# Shaping a minibinder for the ISCaje6 transposase

The target is ISCaje6, an IS1595 family transposase from Bacillus altitudinis, or possibly one domain of it.

Target sequence: MKKGTYFFIIILMLFSLAGCRADDRVNNAKVTIGKSQKFSEEEIKDAIECTKEKFEIFDGCTLTDIRYDEEKSNKLTQSYLEYGGGYEAGNTADNVVVLMSNFEVDSSGGDGSLEPNSTYTDWQWDLVKNIKTGKWEVVDWGY

The site combines a helical stretch around Ser79 and Tyr83, strands carrying Trp123 and Asp140, a loop around Ser113, and the terminal Tyr143. Every structure and outcome here is computed, with no binding measurements behind it.

Starting binder, 80 residues: MYERVRRKVEAGEPLSERELWALKYIVRGYARMVEDDPEEFRYYLKLLKEVRERILGKNFQLSEEEIEKLRELFEKIAEE

Here is the predicted structure of the unmutated complex.
């Protein structure tokens, strides 16, 4: 095997790894945490980080902002509980949060499922806190 | 609630605010079911956003076009 061929293969592998930074698609998002009577600021930060981790499946998308507004979250929590299967799953308002976000889509359209070169605004993330572990889980998203 | 919402949409009858919230989750659930089909996903994601905008703007009257899209949705759910 030629030295040049082997060296070229190694460079391609390194370039591929260096060119794909998923955290850049979430870490520059503007984060807004409004006042809460229900959750500590740390609990809300944990929910936001959980959402950023889930957002990584949105290939070709960049999260531009993510927001907690308690009045809005309470309203959308009730609709999730009543109409989104939340009560049937054993949840209550005490362990549910709804976050709002905006994100941009590149020319690929994500995996082709989203509108290329567009912005999605006021995208919801429904999260449930596991009472036993204290950890959040994203259980639904969309409008 | 599902059966009432379906019957009223198919008949073109007005929905209450609570029925529109239920409809939003019916549309959202179907969009999630077809998320691996890009054309279907985008189609129902757009319909979902339209329904939410009506609820938030307190404009509960669905257009004829929206009703036809929803009738199509309910036919697809029945095929599943």
């Amino acid at each position: 095997m030629k030295k040049g061929t082997y060296f070229f293969i190694i460079i391609l592998m390194l370039f591929s790894l260096a060119g794909c930074r998923a955290d850049d698609r979430v870490n520059n998002a503007k984060v807004t945490i409004g006042k809460s009577q229900k959750f500590s600021e740390e609990e809300i930060k944990d929910a936001i980080e959980c959402t950023k981790e889930k957002f990584e499946i949105f290939d070709g998308c960049t999260l531009t902002d993510i927001r907690y507004d308690e009045e809005k979250s309470n309203k959308l929590t009730q609709s999730y509980l009543e109409y989104g299967g939340g009560y049937e799953a054993g949840n209550t308002a005490d362990n549910v949060v709804v976050l709002m976000s905006n994100f941009e889509v590149d020319s690929s359209g994500g995996d082709g499922s989203l509108e290329p070169n567009s912005t999605y605004t006021d995208w919801q993330w429904d999260l449930v806190k596991n009472i036993k572990t204290g950890k959040w889980e994203v259980v639904d998203w969309g409008y | 609630m599902y059966e009432r919402v379906r019957r009223k949409v198919e008949a073109g009858e007005p929905l209450s605010e609570r029925e529109l919230w239920a409809l939003k989750y019916i549309v959202r659930g179907y969009a999630r079911m077809v998320e691996d089909d890009p054309e279907e996903f985008r189609y129902y994601l757009k319909l979902l956003k339209e329904v939410r905008e009506r609820i938030l703007g307190k404009n509960f009257q669905l257009s004829e076009e929206e009703i036809e899209k929803l009738r199509e949705l309910f036919e697809k759910i029945a095929e599943e």

Each round makes substitutions in the running best binder and is compared with it.

## The binder's periphery and side-chain contacts

Round 1 makes Gly57Lys and Asn59Lys, at positions with no lasting target contact. Do they impair predicted binding?

Result: Not at all; it's enhanced, and both join the running best. Neither lysine engages the target, so the contacts don't explain the gain.

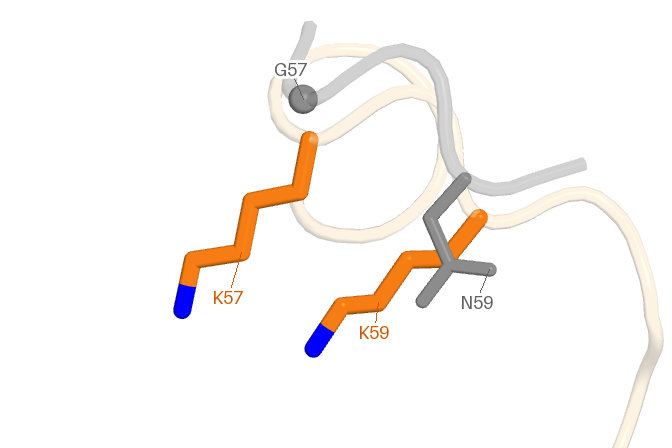
Gly57Lys and Asn59Lys, with no target residue near enough to draw; close-ups show old side chains gray, new ones orange and target residues blue. Dashes in these pictures mark polar contacts in a single prediction; the description keeps to bonds found in a majority of the models.

Round 2 makes Arg42Lys and Lys49Leu. Arg42 hydrogen-bonds to the backbone of target Gly112 and lies along that loop, while Lys49 touches target Tyr143. Is this variant worth pursuing?

Result: No, predicted binding is far worse, with no reliable bound arrangement. Lysine may be a poor stand-in for arginine's broad hydrogen-bonding group, though either substitution could be responsible.

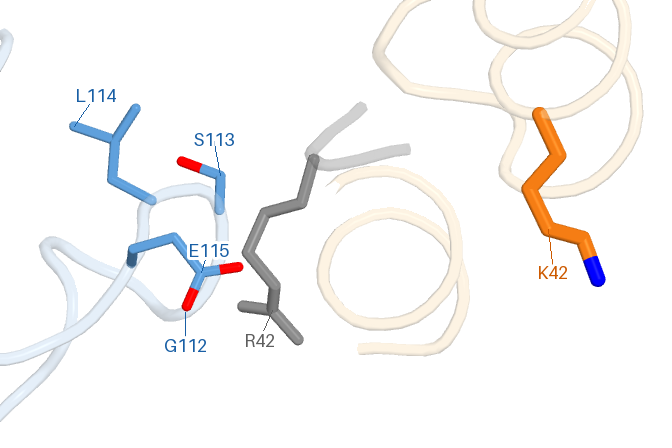
Arg42Lys overlaid on the earlier complex, beside target residues Gly112 to Glu115.

Round 3 makes Arg32Leu and Arg52Leu. Arg32 forms a salt bridge with target Asp140 and touches Trp141; Arg52 meets the target's Asp122 backbone and Tyr143. Is the effect on predicted affinity positive, negative or null?

Result: Strongly negative, and the binder cannot be placed with confidence. Leucine offers neither charge nor side-chain hydrogen bonds, so losing the Asp140 pairing is one plausible cause.

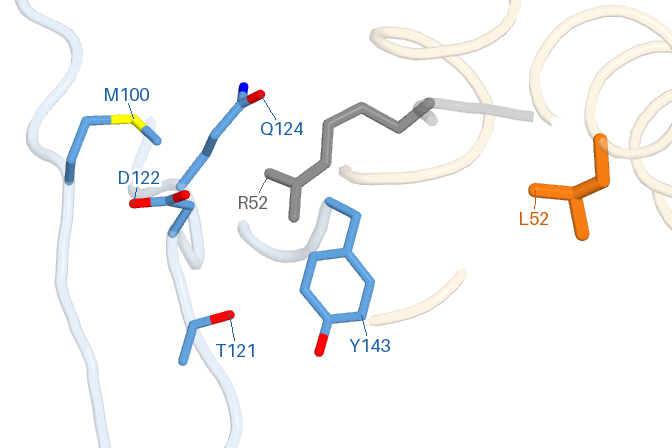
Arg52Leu overlaid on the earlier complex, near target Asp122, Gln124 and Tyr143.

Round 4 makes Lys24Leu and Leu45Arg. Lys24 hydrogen-bonds to the backbone of target Tyr143, and Leu45 nestles among target Tyr120, Trp123 and Tyr143. Is the modelled effect enhancing, neutral or detrimental?

Result: Highly detrimental, leaving no dependable complex. The pair removes a hydrogen-bond donor and puts a charge into an aromatic patch that probably prefers a nonpolar partner.

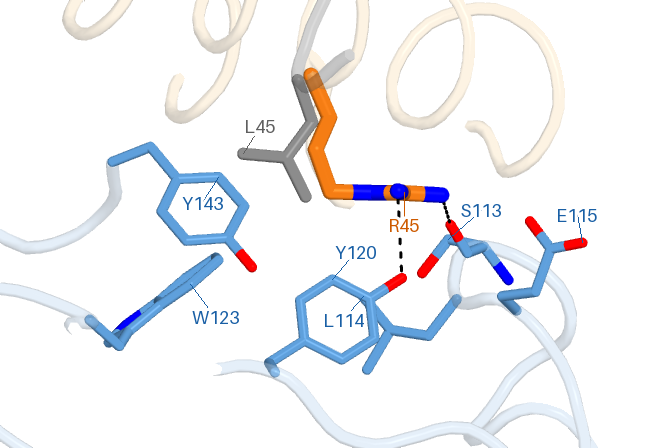
Leu45Arg beside target Tyr120, Trp123 and Tyr143.

## Helix 3, from target Ser113 to Tyr143

Round 5 makes Tyr30Arg, Phe41His and Arg52Ile. Tyr30 has no steady partner, Phe41 rests against target Ser113, and Arg52 meets target Asp122 and Tyr143. Is predicted binding impaired?

Result: No, it's enhanced, and all three carry forward. His41 adds a hydrogen bond to the target's Ser113 backbone, Ile52 keeps only Tyr143, and Arg30 stays unengaged. Binder Lys24 and Arg28 gain hydrogen bonds to target Gln124, while binder Arg18 loses a salt bridge to target Glu82. No single substitution can be credited.

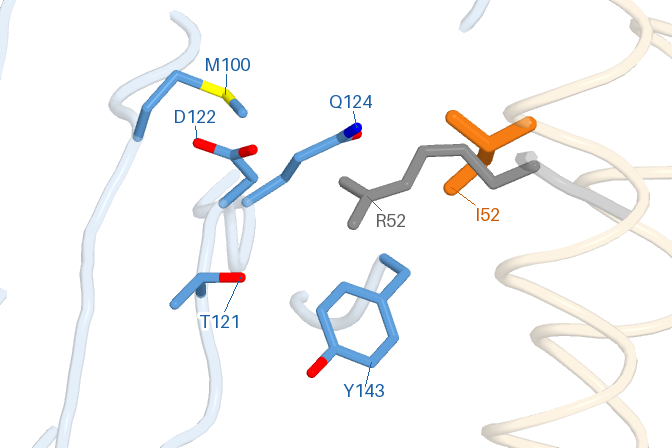
Arg52Ile near target Asp122, Gln124 and Tyr143.

Round 6 makes His41Val and Ile52Arg, replacing those new partners of target Ser113 and Tyr143. Is this variant worth pursuing?

Result: Yes, it is predicted to bind better and becomes the running best. Val41 touches target Ser113 without a hydrogen bond, while Arg52 bonds to the backbone of target Thr121 and Asp122. Arginine's reach may outweigh the loss of histidine's bond.

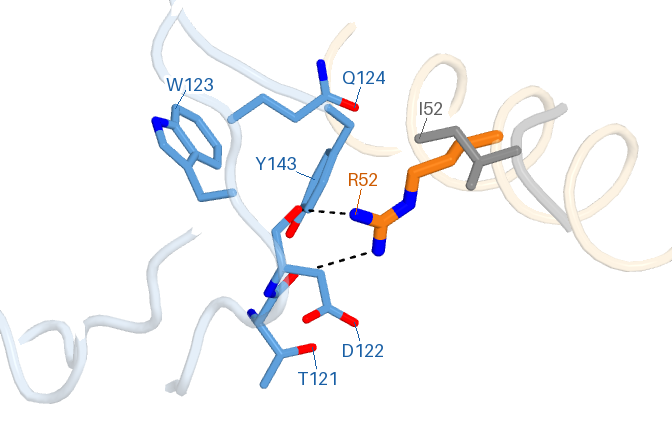
Ile52Arg beside target Thr121, Asp122 and Tyr143.

Round 7 makes Arg32Gln, Val41Ser and Arg52Ala, whose old side chains meet target Asp140, Ser113 and the Thr121–Asp122 backbone, respectively. Is the predicted effect positive, negative or null?

Result: Sharply negative, with no trustworthy binding geometry. Glutamine cannot form the salt bridge and the other replacements offer less nonpolar surface, so several losses may add up.

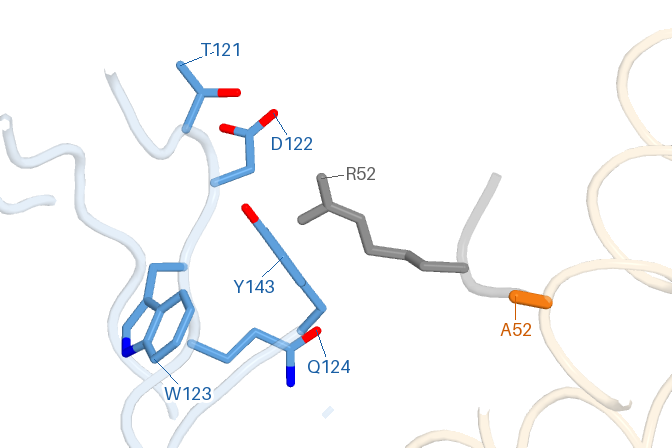
Arg52Ala overlaid on the earlier complex, near target Thr121, Asp122 and Tyr143.

Round 8 makes Leu45Ala and Lys49Gln. Here Leu45 leans on target Trp123, and Lys49 on target Tyr143. How should we classify the effect on computed affinity: enhancing, neutral or detrimental?

Result: Severely detrimental. Gln49 still touches target Tyr143, but Ala45 has no lasting contact. Alanine is probably too short to cover the aromatic surface, and a new salt bridge from binder Arg52 to target Asp122 does not rescue the variant.

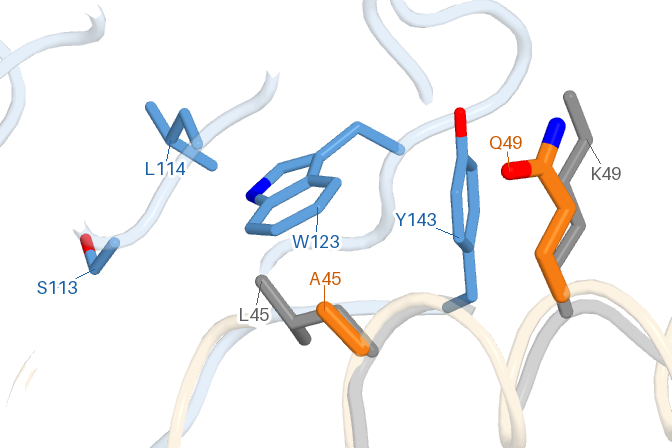
Leu45Ala and Lys49Gln near target Trp123 and Tyr143.

## Helix 2 and the target's helical stretch

Round 9 makes Tyr25Trp and Arg52Phe. Tyr25 fits against target Ser79, Tyr80, Tyr83 and Gly84, hydrogen-bonding to the Tyr80 backbone; Arg52 bonds to the target's Thr121–Asp122 backbone. Is predicted binding impaired?

Result: Yes, badly, and no convincing complex emerges. Tryptophan may be too bulky for the tyrosine's niche, and phenylalanine cannot supply arginine's hydrogen bonds.

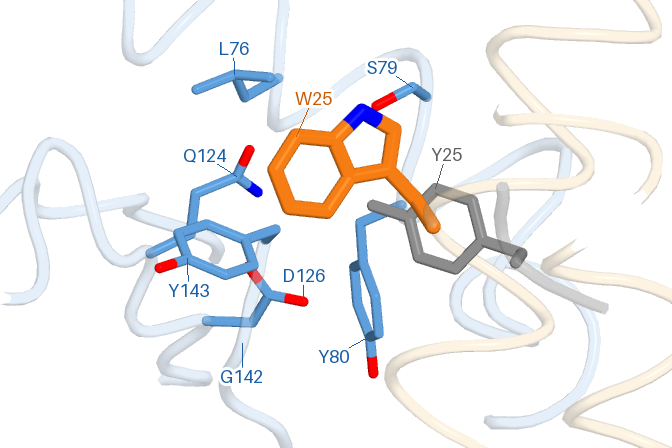
Tyr25Trp overlaid on the earlier complex, near target Leu76, Ser79 and Tyr80.

Round 10 makes Tyr25Leu and Arg42His. Tyr25 occupies that same niche, while Arg42 bonds to the target's Gly112 and Leu114 backbone and pairs with Glu115. Is this variant worth pursuing?

Result: No, modelled binding is much worse. Leu25 keeps target Ser79 and Tyr83 but loses Tyr80 and Gly84. His42 hydrogen-bonds to target Glu115, without the salt bridge or backbone bonds. Both replacements appear to lack the necessary reach.

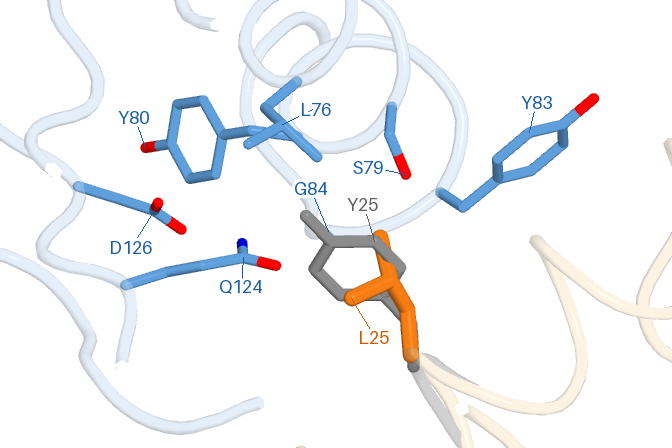
Tyr25Leu near target Ser79, Tyr80, Tyr83 and Gly84.

## The binder's connecting loop and surrounding helices

Round 11 makes Arg4Glu in helix 1 and Met33Pro in the loop between helices 2 and 3. Neither old residue contacts the target consistently. Is the effect on predicted affinity positive, negative or null?

Result: Positive, and both enter the running best. Pro33 settles against target Phe58, Leu114 and Trp123, and its backbone hydrogen-bonds to Trp141. Binder Val34 now reaches target Ile57, Phe58 and Asp111, although binder Arg42 lets go of target Glu115. Proline may shape the loop to fit this hydrophobic patch; Glu4 makes no contact, but a contribution from it cannot be excluded.

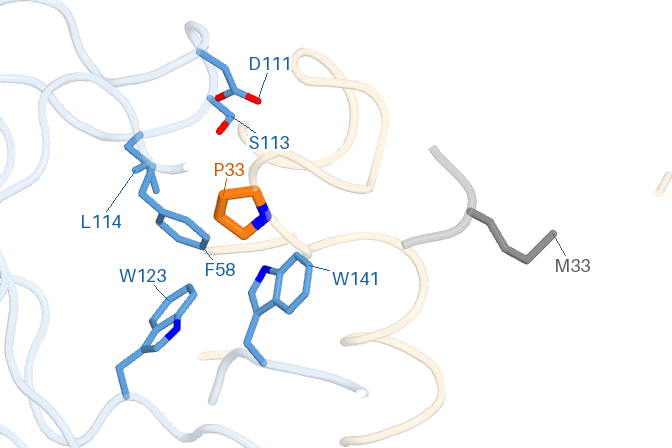
Met33Pro, with the old binder overlaid on the new complex, near target Phe58, Leu114, Trp123 and Trp141.

Round 12 makes Arg42His and Lys49Ile, replacing a hydrogen-bond donor to target Gly112 and a neighbor of target Tyr143. Is the modelled effect enhancing, neutral or detrimental?

Result: Strongly detrimental, with the binder's placement uncertain. Histidine may again fall short of the target backbone, and branched isoleucine may suit the helix less well than lysine.

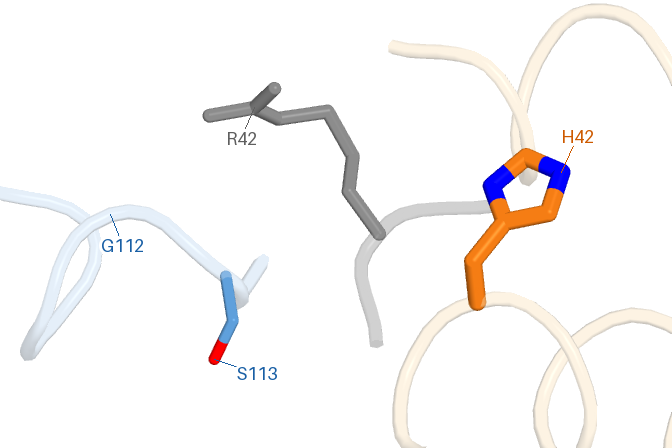
Arg42His overlaid on the earlier complex, beside target Gly112 and Ser113.

Round 13 makes Arg18Trp and Arg52Ile. Arg18 hydrogen-bonds to target Tyr83, and Arg52 now just rests against target Tyr143. Is predicted binding impaired?

Result: Yes, greatly, and no reliable complex forms. Because Ile52 was tolerated in round 5, suspicion falls on the bulky tryptophan, though the rest of the binder has changed since.

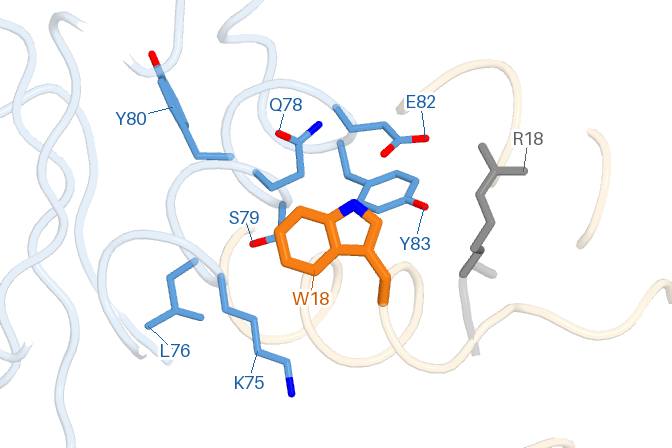
Arg18Trp overlaid on the earlier complex, near target Ser79, Glu82 and Tyr83.

Round 14 makes Arg32Glu and Pro33Lys. Arg32 pairs with target Asp140, and Pro33 sits against target Phe58, Leu114 and Trp123. Is this variant worth pursuing?

Result: No, it is expected to bind far worse and lacks a credible docked position. Glutamate would likely repel target Asp140, while lysine brings charge and flexibility to a hydrophobic spot.

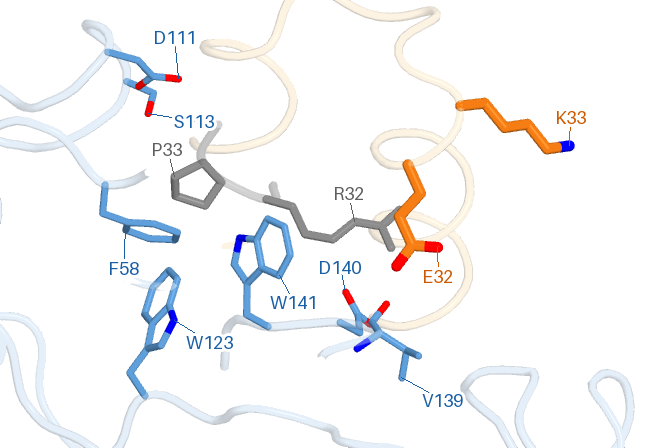
Arg32Glu and Pro33Lys overlaid on the earlier complex, near target Phe58, Asp140 and Trp141.

Round 15 makes Arg18Ile and Leu48Ile, whose old residues meet target Tyr83 and Tyr143, respectively. Is the predicted effect positive, negative or null?

Result: Heavily negative, with no well-defined complex. Ile18 cannot make arginine's hydrogen bond, and branching near the backbone may spoil the fit at position 48.

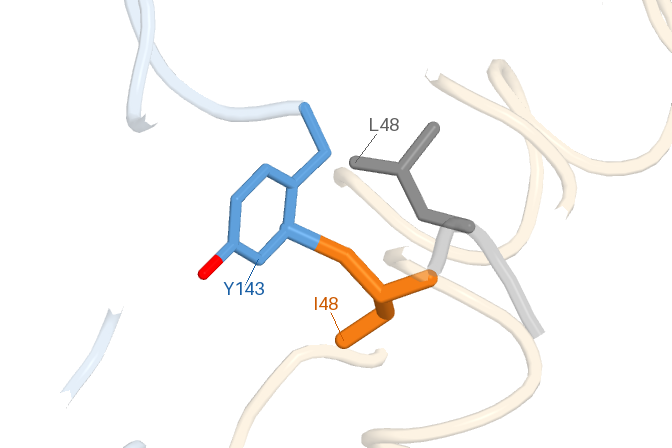
Leu48Ile beside target Tyr143.

Round 16 makes Met1Val and Leu45Pro. Met1 only grazes target Tyr83, while Leu45 meets target Tyr120, Trp123 and Tyr143. Is the effect on computed affinity enhancing, neutral or detrimental?

Result: Very detrimental. Val1 has no steady contact, Pro45 keeps only target Tyr143, and binder Pro33 loses target Phe58. Proline probably distorts helix 3 as well as leaving the aromatic patch underfilled.

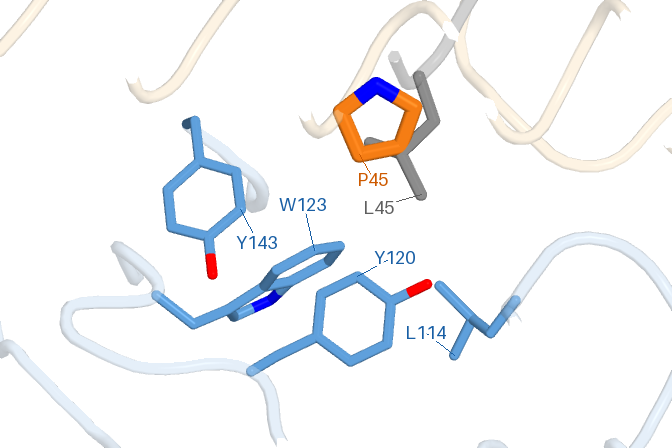
Leu45Pro near target Tyr120, Trp123 and Tyr143.

## What this target wants from a binder

The best design comes from round 11 and carries Arg4Glu, Tyr30Arg, Met33Pro, Phe41Val, Gly57Lys and Asn59Lys. Its interface is modelled with confidence, and it is predicted to bind far better than the starting binder.

Final sequence: MYEEVRRKVEAGEPLSERELWALKYIVRGRARPVEDDPEEVRYYLKLLKEVRERILKKKFQLSEEEIEKLRELFEKIAEE

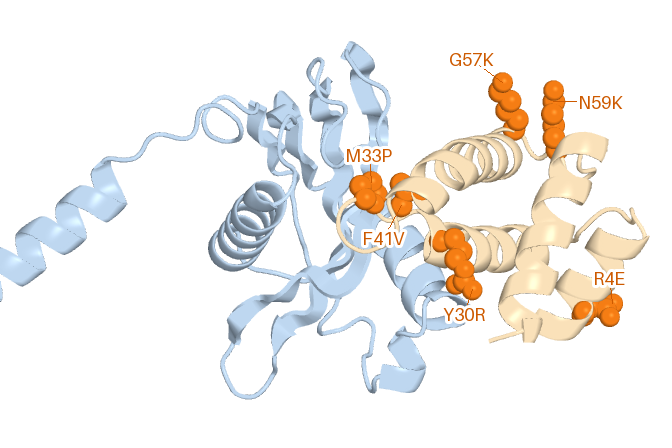
The final complex, with the target pale blue, the binder pale orange and side chains that differ from the start as orange spheres.

Since substitutions always came in groups, preferences at single positions are inferences. The predictions favor nonpolar side chains against the target's aromatic patches: binder Leu45 at target Tyr120 and Trp123, binder Leu48 at target Tyr143, and binder Pro33 and Val34 at target Phe58. The target's helical stretch takes the aromatic rings of binder Trp21 and Tyr25, with Ala22 alongside.

They also favor long, basic side chains around those patches. Binder Arg28 pairs with target Asp126 and Asp140, and binder Arg32 with Asp140 too. Binder Arg18 and Arg42 hydrogen-bond to target Tyr83 and Gly112, respectively, while binder Lys24, Lys49 and Arg52 flank target Tyr143. There is some latitude at binder positions 41 and 52, where the favored pair is valine and arginine but histidine and isoleucine also appear in an improved design.

On these predictions, avoid shrinking or charging binder Leu45, putting proline in its helix, resizing Tyr25, removing the positive charge at position 32, or replacing Arg18 or Arg42.